Side-chain swaps in a minibinder against a YCII-related protein

The starting design was a helical minibinder of 81 residues that had no well-defined placement on its target, a YCII-related domain-containing protein from Actinomycetota. All structures and effects on binding described here were computed, and none was tested by experiment.

Target sequence, possibly one domain of the full protein: MSKFIYIYNGPATPMDQFTEEQSAEVTAAWGAWMGKVGTAMVDGGAPFGARAAVSDDGSAAAPSELQGYTIVEAADLDAAKALADGLPFMSEGKGRFTLEIFELIDMGM

Starting design: SKMTREELREIEEKIEKEFEGLPDPQKMLLYGLFAEIADNPKLRKYYKELAVFILRNILGKEYSFEEIFELIWEEIEKLQQ

Predicted starting complex, target first:
């Protein structure tokens, strides 16, 4: 089993414009997916807030359009991809949102 | 057909057993219940109502597992009338 980080790439969702009912539906969709992931959930994650970018030579840089993360356990990358099925971040289906999946290498420290 | 109290108890006990020993067991119970509401034919027609109910009355509050069961059962019973 290895850990994999899901990185949510895409435009910000204006959640402050949602009705209470819409907010409840979004919350329930995330809860349902997290429930299906179950014990494979390592860290349910968080949305990203304030952001900055710093270049190693001091030049101007802009932060990537990343919106949040989740960390899961899976046997391999293919299993991590399958586990992401039904993820609410990906529900729009119009090419505006990308899930990036990275294996977290255990450094043994 | 209608969800019975006994069926809901069996669902909750299964979820509790699956997540036994994990941190934040109340949150894990609620996630398991969201998954069940989305997939169970007797509950999914009330998905919106149950999601709003859980958000308003349960999420983020200090309830025992039995208290969560009773709150959700009472709401299901009301919705099924």
């Amino acid at each position: 089993m290895s850990k994999f980080i899901y990185i949510y790439n895409g435009p910000a969702t204006p959640m402050d414009q949602f009705t209470e009912e819409q907010s409840a539906e979004v919350t329930a969709a995330w809860g349902a997916w997290m429930g299906k992931v179950g014990t494979a959930m390592v860290d349910g994650g968080a949305p990203f807030g304030a952001r900055a970018a710093v270049s190693d030579d001091g030049s101007a840089a802009a932060p990537s359009e990343l919106q949040g993360y989740t960390i899961v356990e899976a046997a391999d990358l293919d299993a991590a991809k399958a586990l992401a099925d039904g993820l609410p971040f990906m529900s729009e289906g119009k090419g505006r949102f990308t899930l990036e999946i990275f294996e977290l290498i255990d450094m043994g420290m | 057909s209608k969800m019975t109290r006994e069926e809901l108890r069996e669902i909750e006990e299964k979820i509790e057993k699956e997540f036994e020993g994990l941190p934040d067991p109340q949150k894990m119970l609620l996630y398991g219940l969201f998954a069940e509401i989305a997939d169970n034919p007797k509950l999914r027609k009330y998905y919106k109502e149950l999601a709003v109910f859980i958000l308003r009355n349960i999420l983020g509050k200090e309830y025992s597992f039995e208290e969560i069961f009773e709150l959700i059962w009472e709401e299901i019973e009301k919705l099924q009338q």

Each step applied its swaps to the running best, initially the starting design, and was judged against it.

1. L22N+F34M gave a poorer predicted binder. The swaps put a polar amide in a binder loop and replaced a ring on helix 2 with a flexible chain. Neither design could be placed reliably, so contacts could not explain the difference. The starting design was retained.

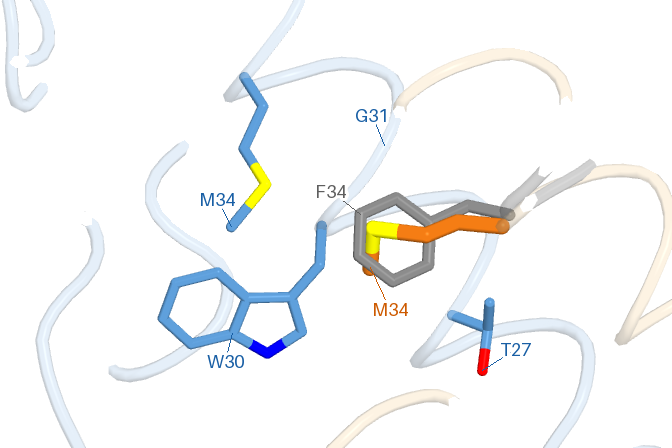
F34M beside target T27, W30, G31 and M34, with the old side chain in gray, the new one in orange and target residues in blue. Here and below, any dashes link polar atoms that lie close in one sampled model; the text goes by what most predictions agree on, which may be fewer bonds.

2. L22F+K48L was a predicted gain and became the running best. The binder now took a defined position, with F22 in the loop resting against target T39 and L48 on helix 3 grazing target E21 and E25. The larger ring may have anchored the loop, although neither swap was tested alone.

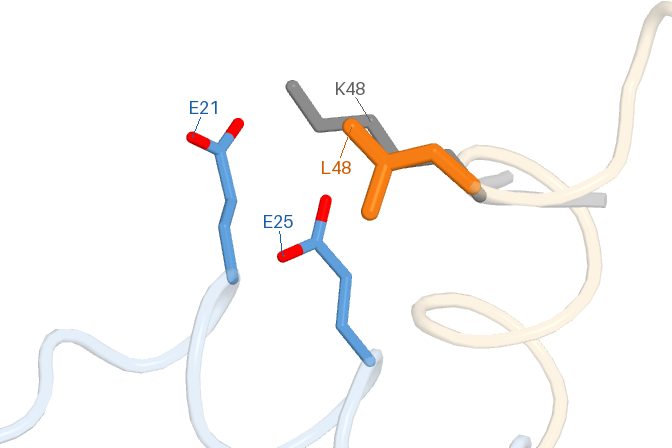
K48L beside target E21 and E25.

3. F22Y+F34A was predicted to impair binding severely and was dropped. Binder F22 had met target T39, and F34 had covered target A28, G31 and A32. The variant had no settled position. Those small helical residues offer a flat surface that alanine probably could not cover, though the new hydroxyl at binder position 22 may also have mattered.

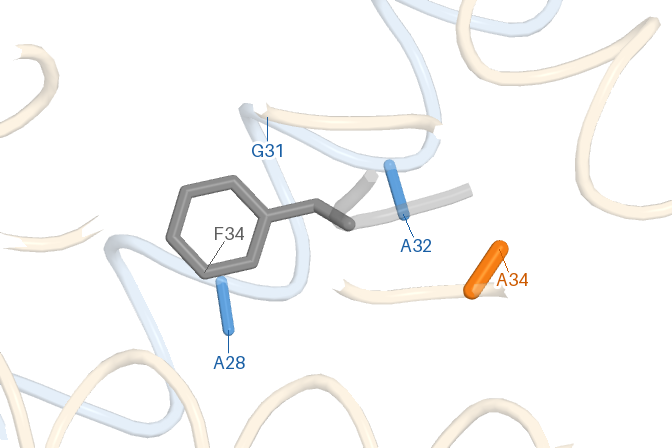
F34A with target A28, G31 and A32.

4. With Y31F+G32L, the modelled interaction became much weaker. On binder helix 2, Y31 had lain against target G31 and M34, while G32 had just reached target G35. The placement became uncertain, perhaps because leucine crowded the closely approaching helices, or because the tyrosine hydroxyl was needed.

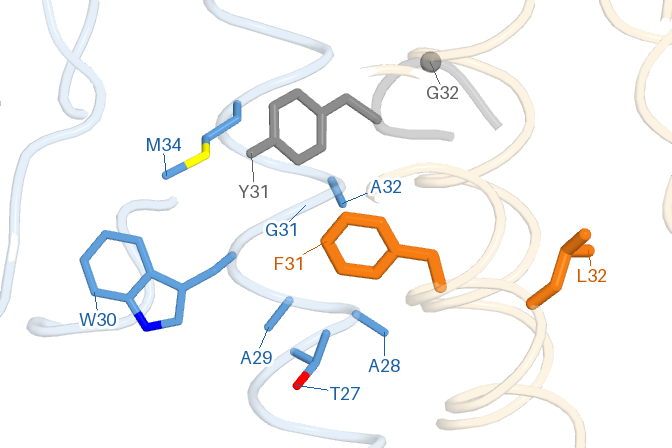
Y31F+G32L along the target stretch from T27 to M34.

5. F34M+L48R was far inferior by the score. It removed the binder's ring over target A28, G31 and A32 and put a positive charge at a position near target E21 and E25. Arginine might have been expected to suit those glutamates, but no dependable complex emerged.

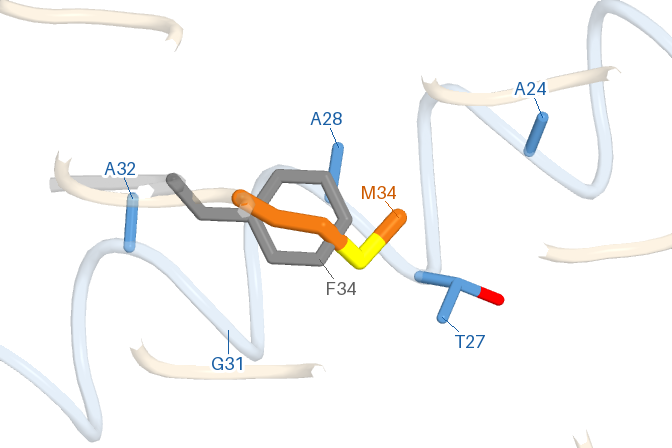
F34M near target A24, T27, A28, G31 and A32.

6. E18Y+F22S+R56N brought a large predicted loss. Binder F22 had leaned on target T39, which E18 also brushed, and binder R56 had formed a salt bridge with target E20. Removing a ring and a charge at opposite ends of the interface plausibly explained why the binder lost its defined position.

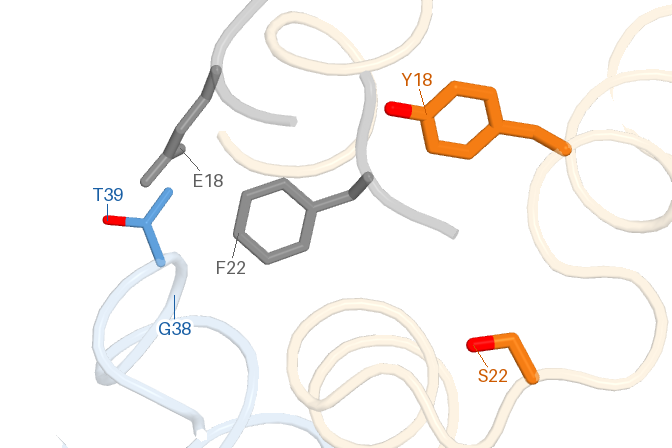
F22S and E18Y beside target G38 and T39.

7. F19L+L55Y produced a much better predicted binder, which replaced the step 2 design as the running best. On helix 3, L55 had contacted only target A24, whereas Y55 spread across target E20, S23, A24 and T27. On helix 1, L19 met target G38 more lightly than F19 had. Binder F22 gained contact with that glycine, and binder A51 left target A24. The tyrosine's broad coverage was a plausible contributor, but it was not isolated.

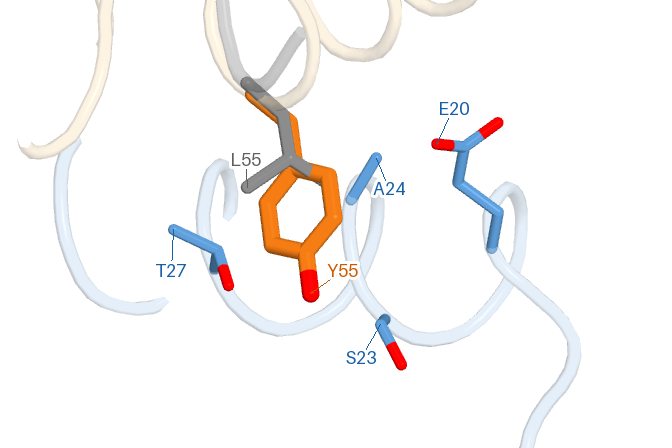
L55Y with target E20, S23, A24 and T27.

8. F22T+D39W greatly weakened the modelled interaction and was discarded. Binder F22 had covered target G38 and T39, and binder D39 had formed a salt bridge with target K36. Threonine offers less surface and tryptophan has no charge, so either could have left the placement unresolved.

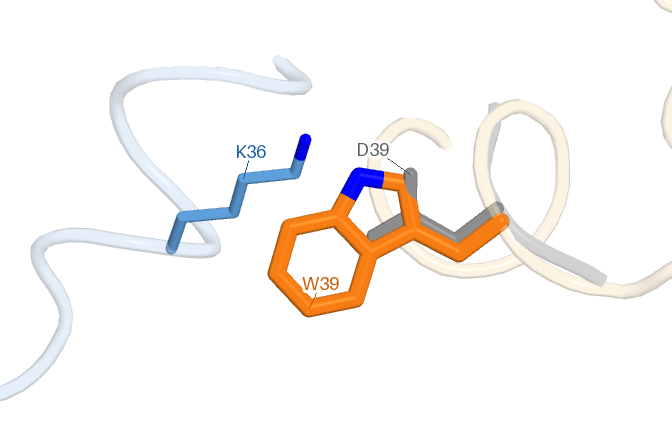
D39W beside target K36.

9. A38E+L48K was predicted to improve binding and was carried forward. Binder A38 had only skimmed target A32, but E38 lay against it and formed a salt bridge with target K36. Binder L48 had by then no lasting contact, whereas the restored lysine paired with target E21 and rested on target E25. Both swaps complemented a target charge, and either or both may have helped.

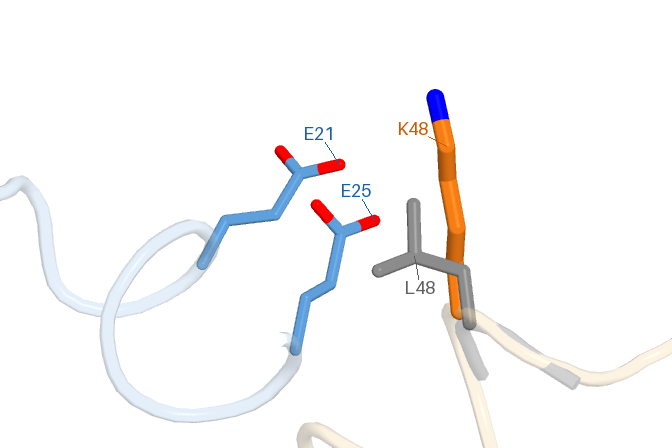
L48K beside target E21 and E25.

10. E18L+D39A was inferior by the score. Binder position 18 lost its faint contact with target T39, and position 39 lost its salt bridge to target K36. Elsewhere, binder L19 left target G38, binder F22 gained contact with target T39, and binder Y47 made a hydrogen bond to the backbone of target A29. These additions apparently did not offset the losses.

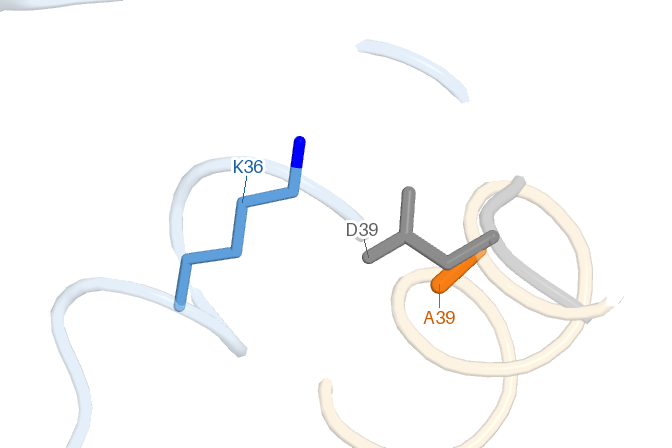
D39A beside target K36.

11. F34L+A35P+Y55L gave a far poorer predicted binder. The rings at binder positions 34 and 55 had covered much of the target helix, and binder A35 had sat against target A32 and K36. The variant could not be positioned with confidence. Both leucines offered less surface, and proline may have distorted helix 2.

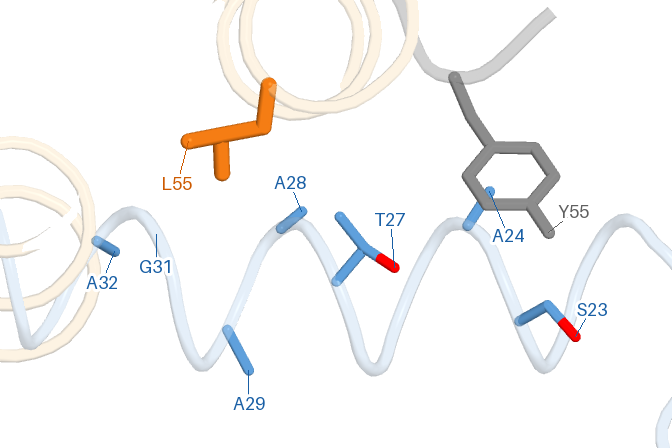
Y55L near target S23, A24, T27 and A28.

12. L19F+F34Y+Y47E was superior by the score and succeeded the step 9 design as the running best. The restored F19 reached target T39 as well as G38, Y34 kept the contacts with target A28, G31 and A32, and E47 gave up the tyrosine's contact with target A28. Binder M28 and Y31 both gained target M41, binder F22 moved from target G38 to T39, and binder K48 lost its bridge to target E21. Additional nonpolar packing around the target loop may have outweighed what was lost.

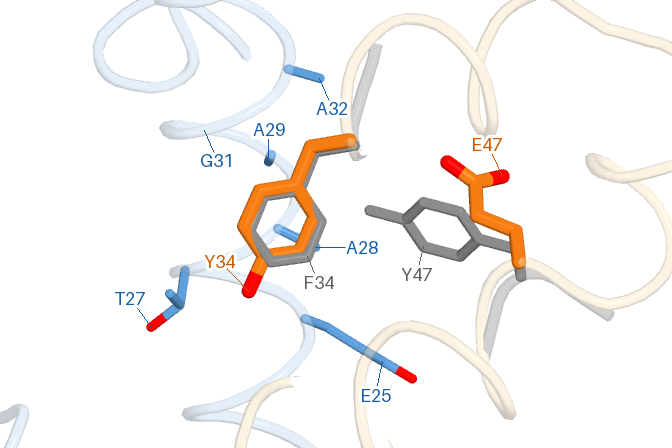
F34Y and Y47E near target E25, A28, G31 and A32.

13. Y34N+E38W was a predicted loss. Binder N34 still met target A28, G31 and A32, and binder W38 still met target A32, but the salt bridge from position 38 to target K36 disappeared. The missing charge was a likely cause, although the smaller, more polar asparagine could have contributed.

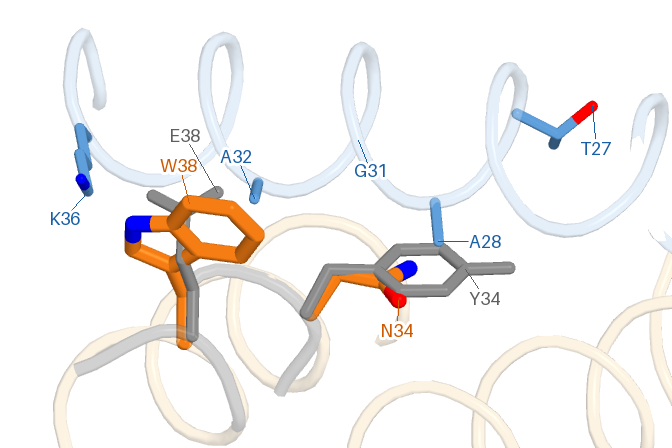
Y34N+E38W with target A28, G31, A32 and K36.

14. E12M+E18K+Y34F left predicted binding essentially unchanged, and the running best stayed. Binder position 12 had no persistent target contact with either side chain. Binder K18 remained marginal, brushing target G35 in addition to G38 and T39. Binder F34 covered the same three residues as Y34, suggesting that the hydroxyl mattered little there.

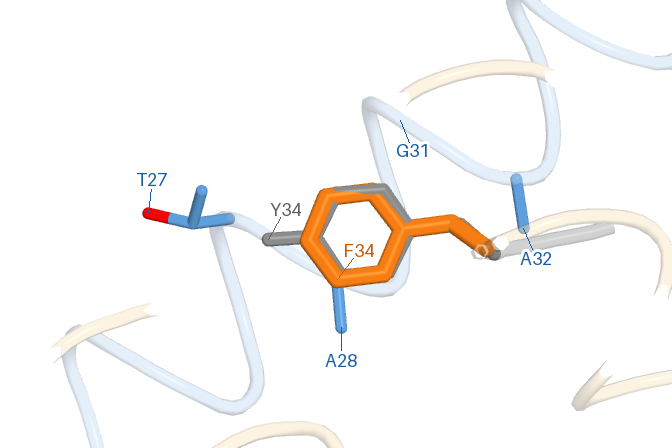
Y34F with target T27, A28, G31 and A32.

15. E38K+K48E was predicted to impair binding greatly. Binder E38 had paired with target K36 and touched target A32, while binder K48 had rested on target E25. After the charge reversals, neither position held a steady contact. The binder shifted, also separating its F22 from target T39 and its D39 from target K36. Repulsion between like charges was the probable reason.

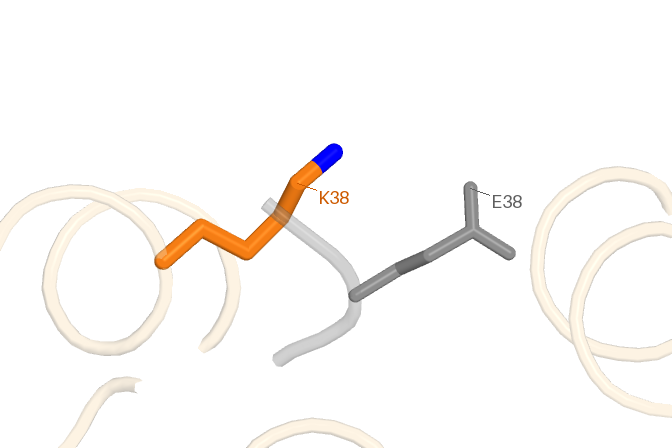
Close-up of the binder swap E38K.

16. Y31N+E38K was far inferior by the score. Binder Y31 had spanned target G31, M34 and M41, and binder E38 had engaged target A32 and K36. No clear arrangement remained, consistent with the loss of a broad ring, an unfavorable meeting of two lysines, or both.

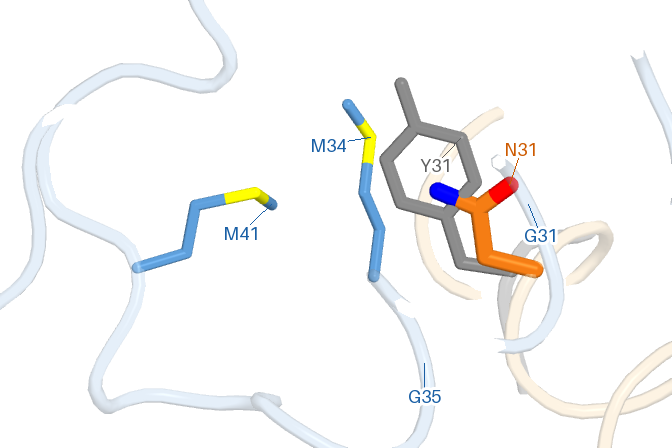
Y31N with target G31, M34, G35 and M41.

17. With E18L+Y34H+E38L, the modelled interaction became much weaker. The swaps replaced a glutamate at the edge of target G38 and T39, put a smaller, more polar ring where tyrosine had covered target A28, G31 and A32, and removed a partner of target K36. The variant lacked a reliable placement, and the three effects could not be separated.

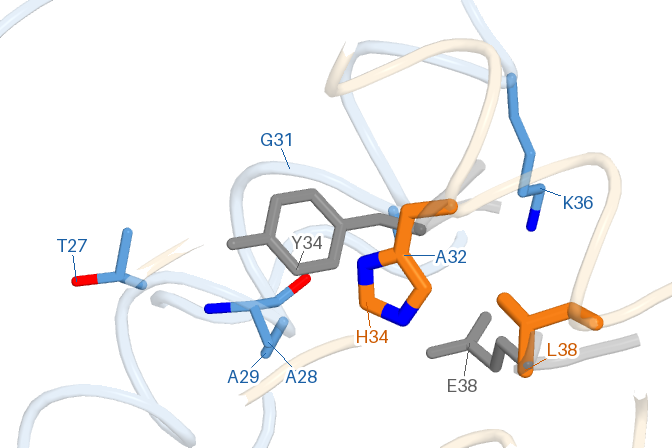
Y34H and E38L near target A28, G31, A32 and K36.

The overall best was the design from step 12, a far better predicted binder than the start, with a confidently modelled interface. Positions 19 and 48 had returned to their original residues, leaving the net change L22F+F34Y+A38E+Y47E+L55Y.

Final design: SKMTREELREIEEKIEKEFEGFPDPQKMLLYGLYAEIEDNPKLRKYEKELAVFIYRNILGKEYSFEEIFELIWEEIEKLQQ

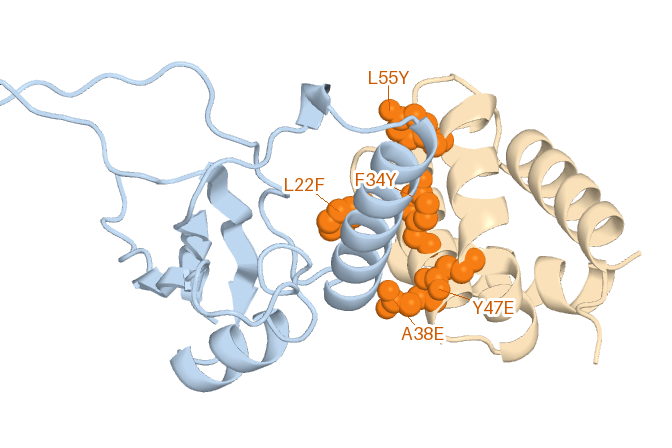
The whole final complex, with the target in pale blue, the binder in pale orange and side chains that differ from the start as orange spheres.

Against this target, the predictions favored aromatic rings laid over a helix face rich in alanine and glycine. Binder Y55 covered target E20, S23, A24 and T27, tyrosine or phenylalanine at binder position 34 covered target A28, G31 and A32, and binder Y31 spanned target G31, M34 and M41. Binder F19, F22 and M28 extended the packing onto the target loop, while the smaller A35 and V52 fitted against the target helix.

They also favored complementary charges around those rings: binder E38 and D39 toward target K36, binder R56 toward target E20, and binder K48 near target E21 and E25. Because every step combined swaps, the case for any single position remained an inference. The changes to avoid, as modelled, were shrinking the rings at binder positions 22, 31, 34 and 55, removing or reversing the charges facing target K36, and introducing bulk at binder G32 or proline at binder A35.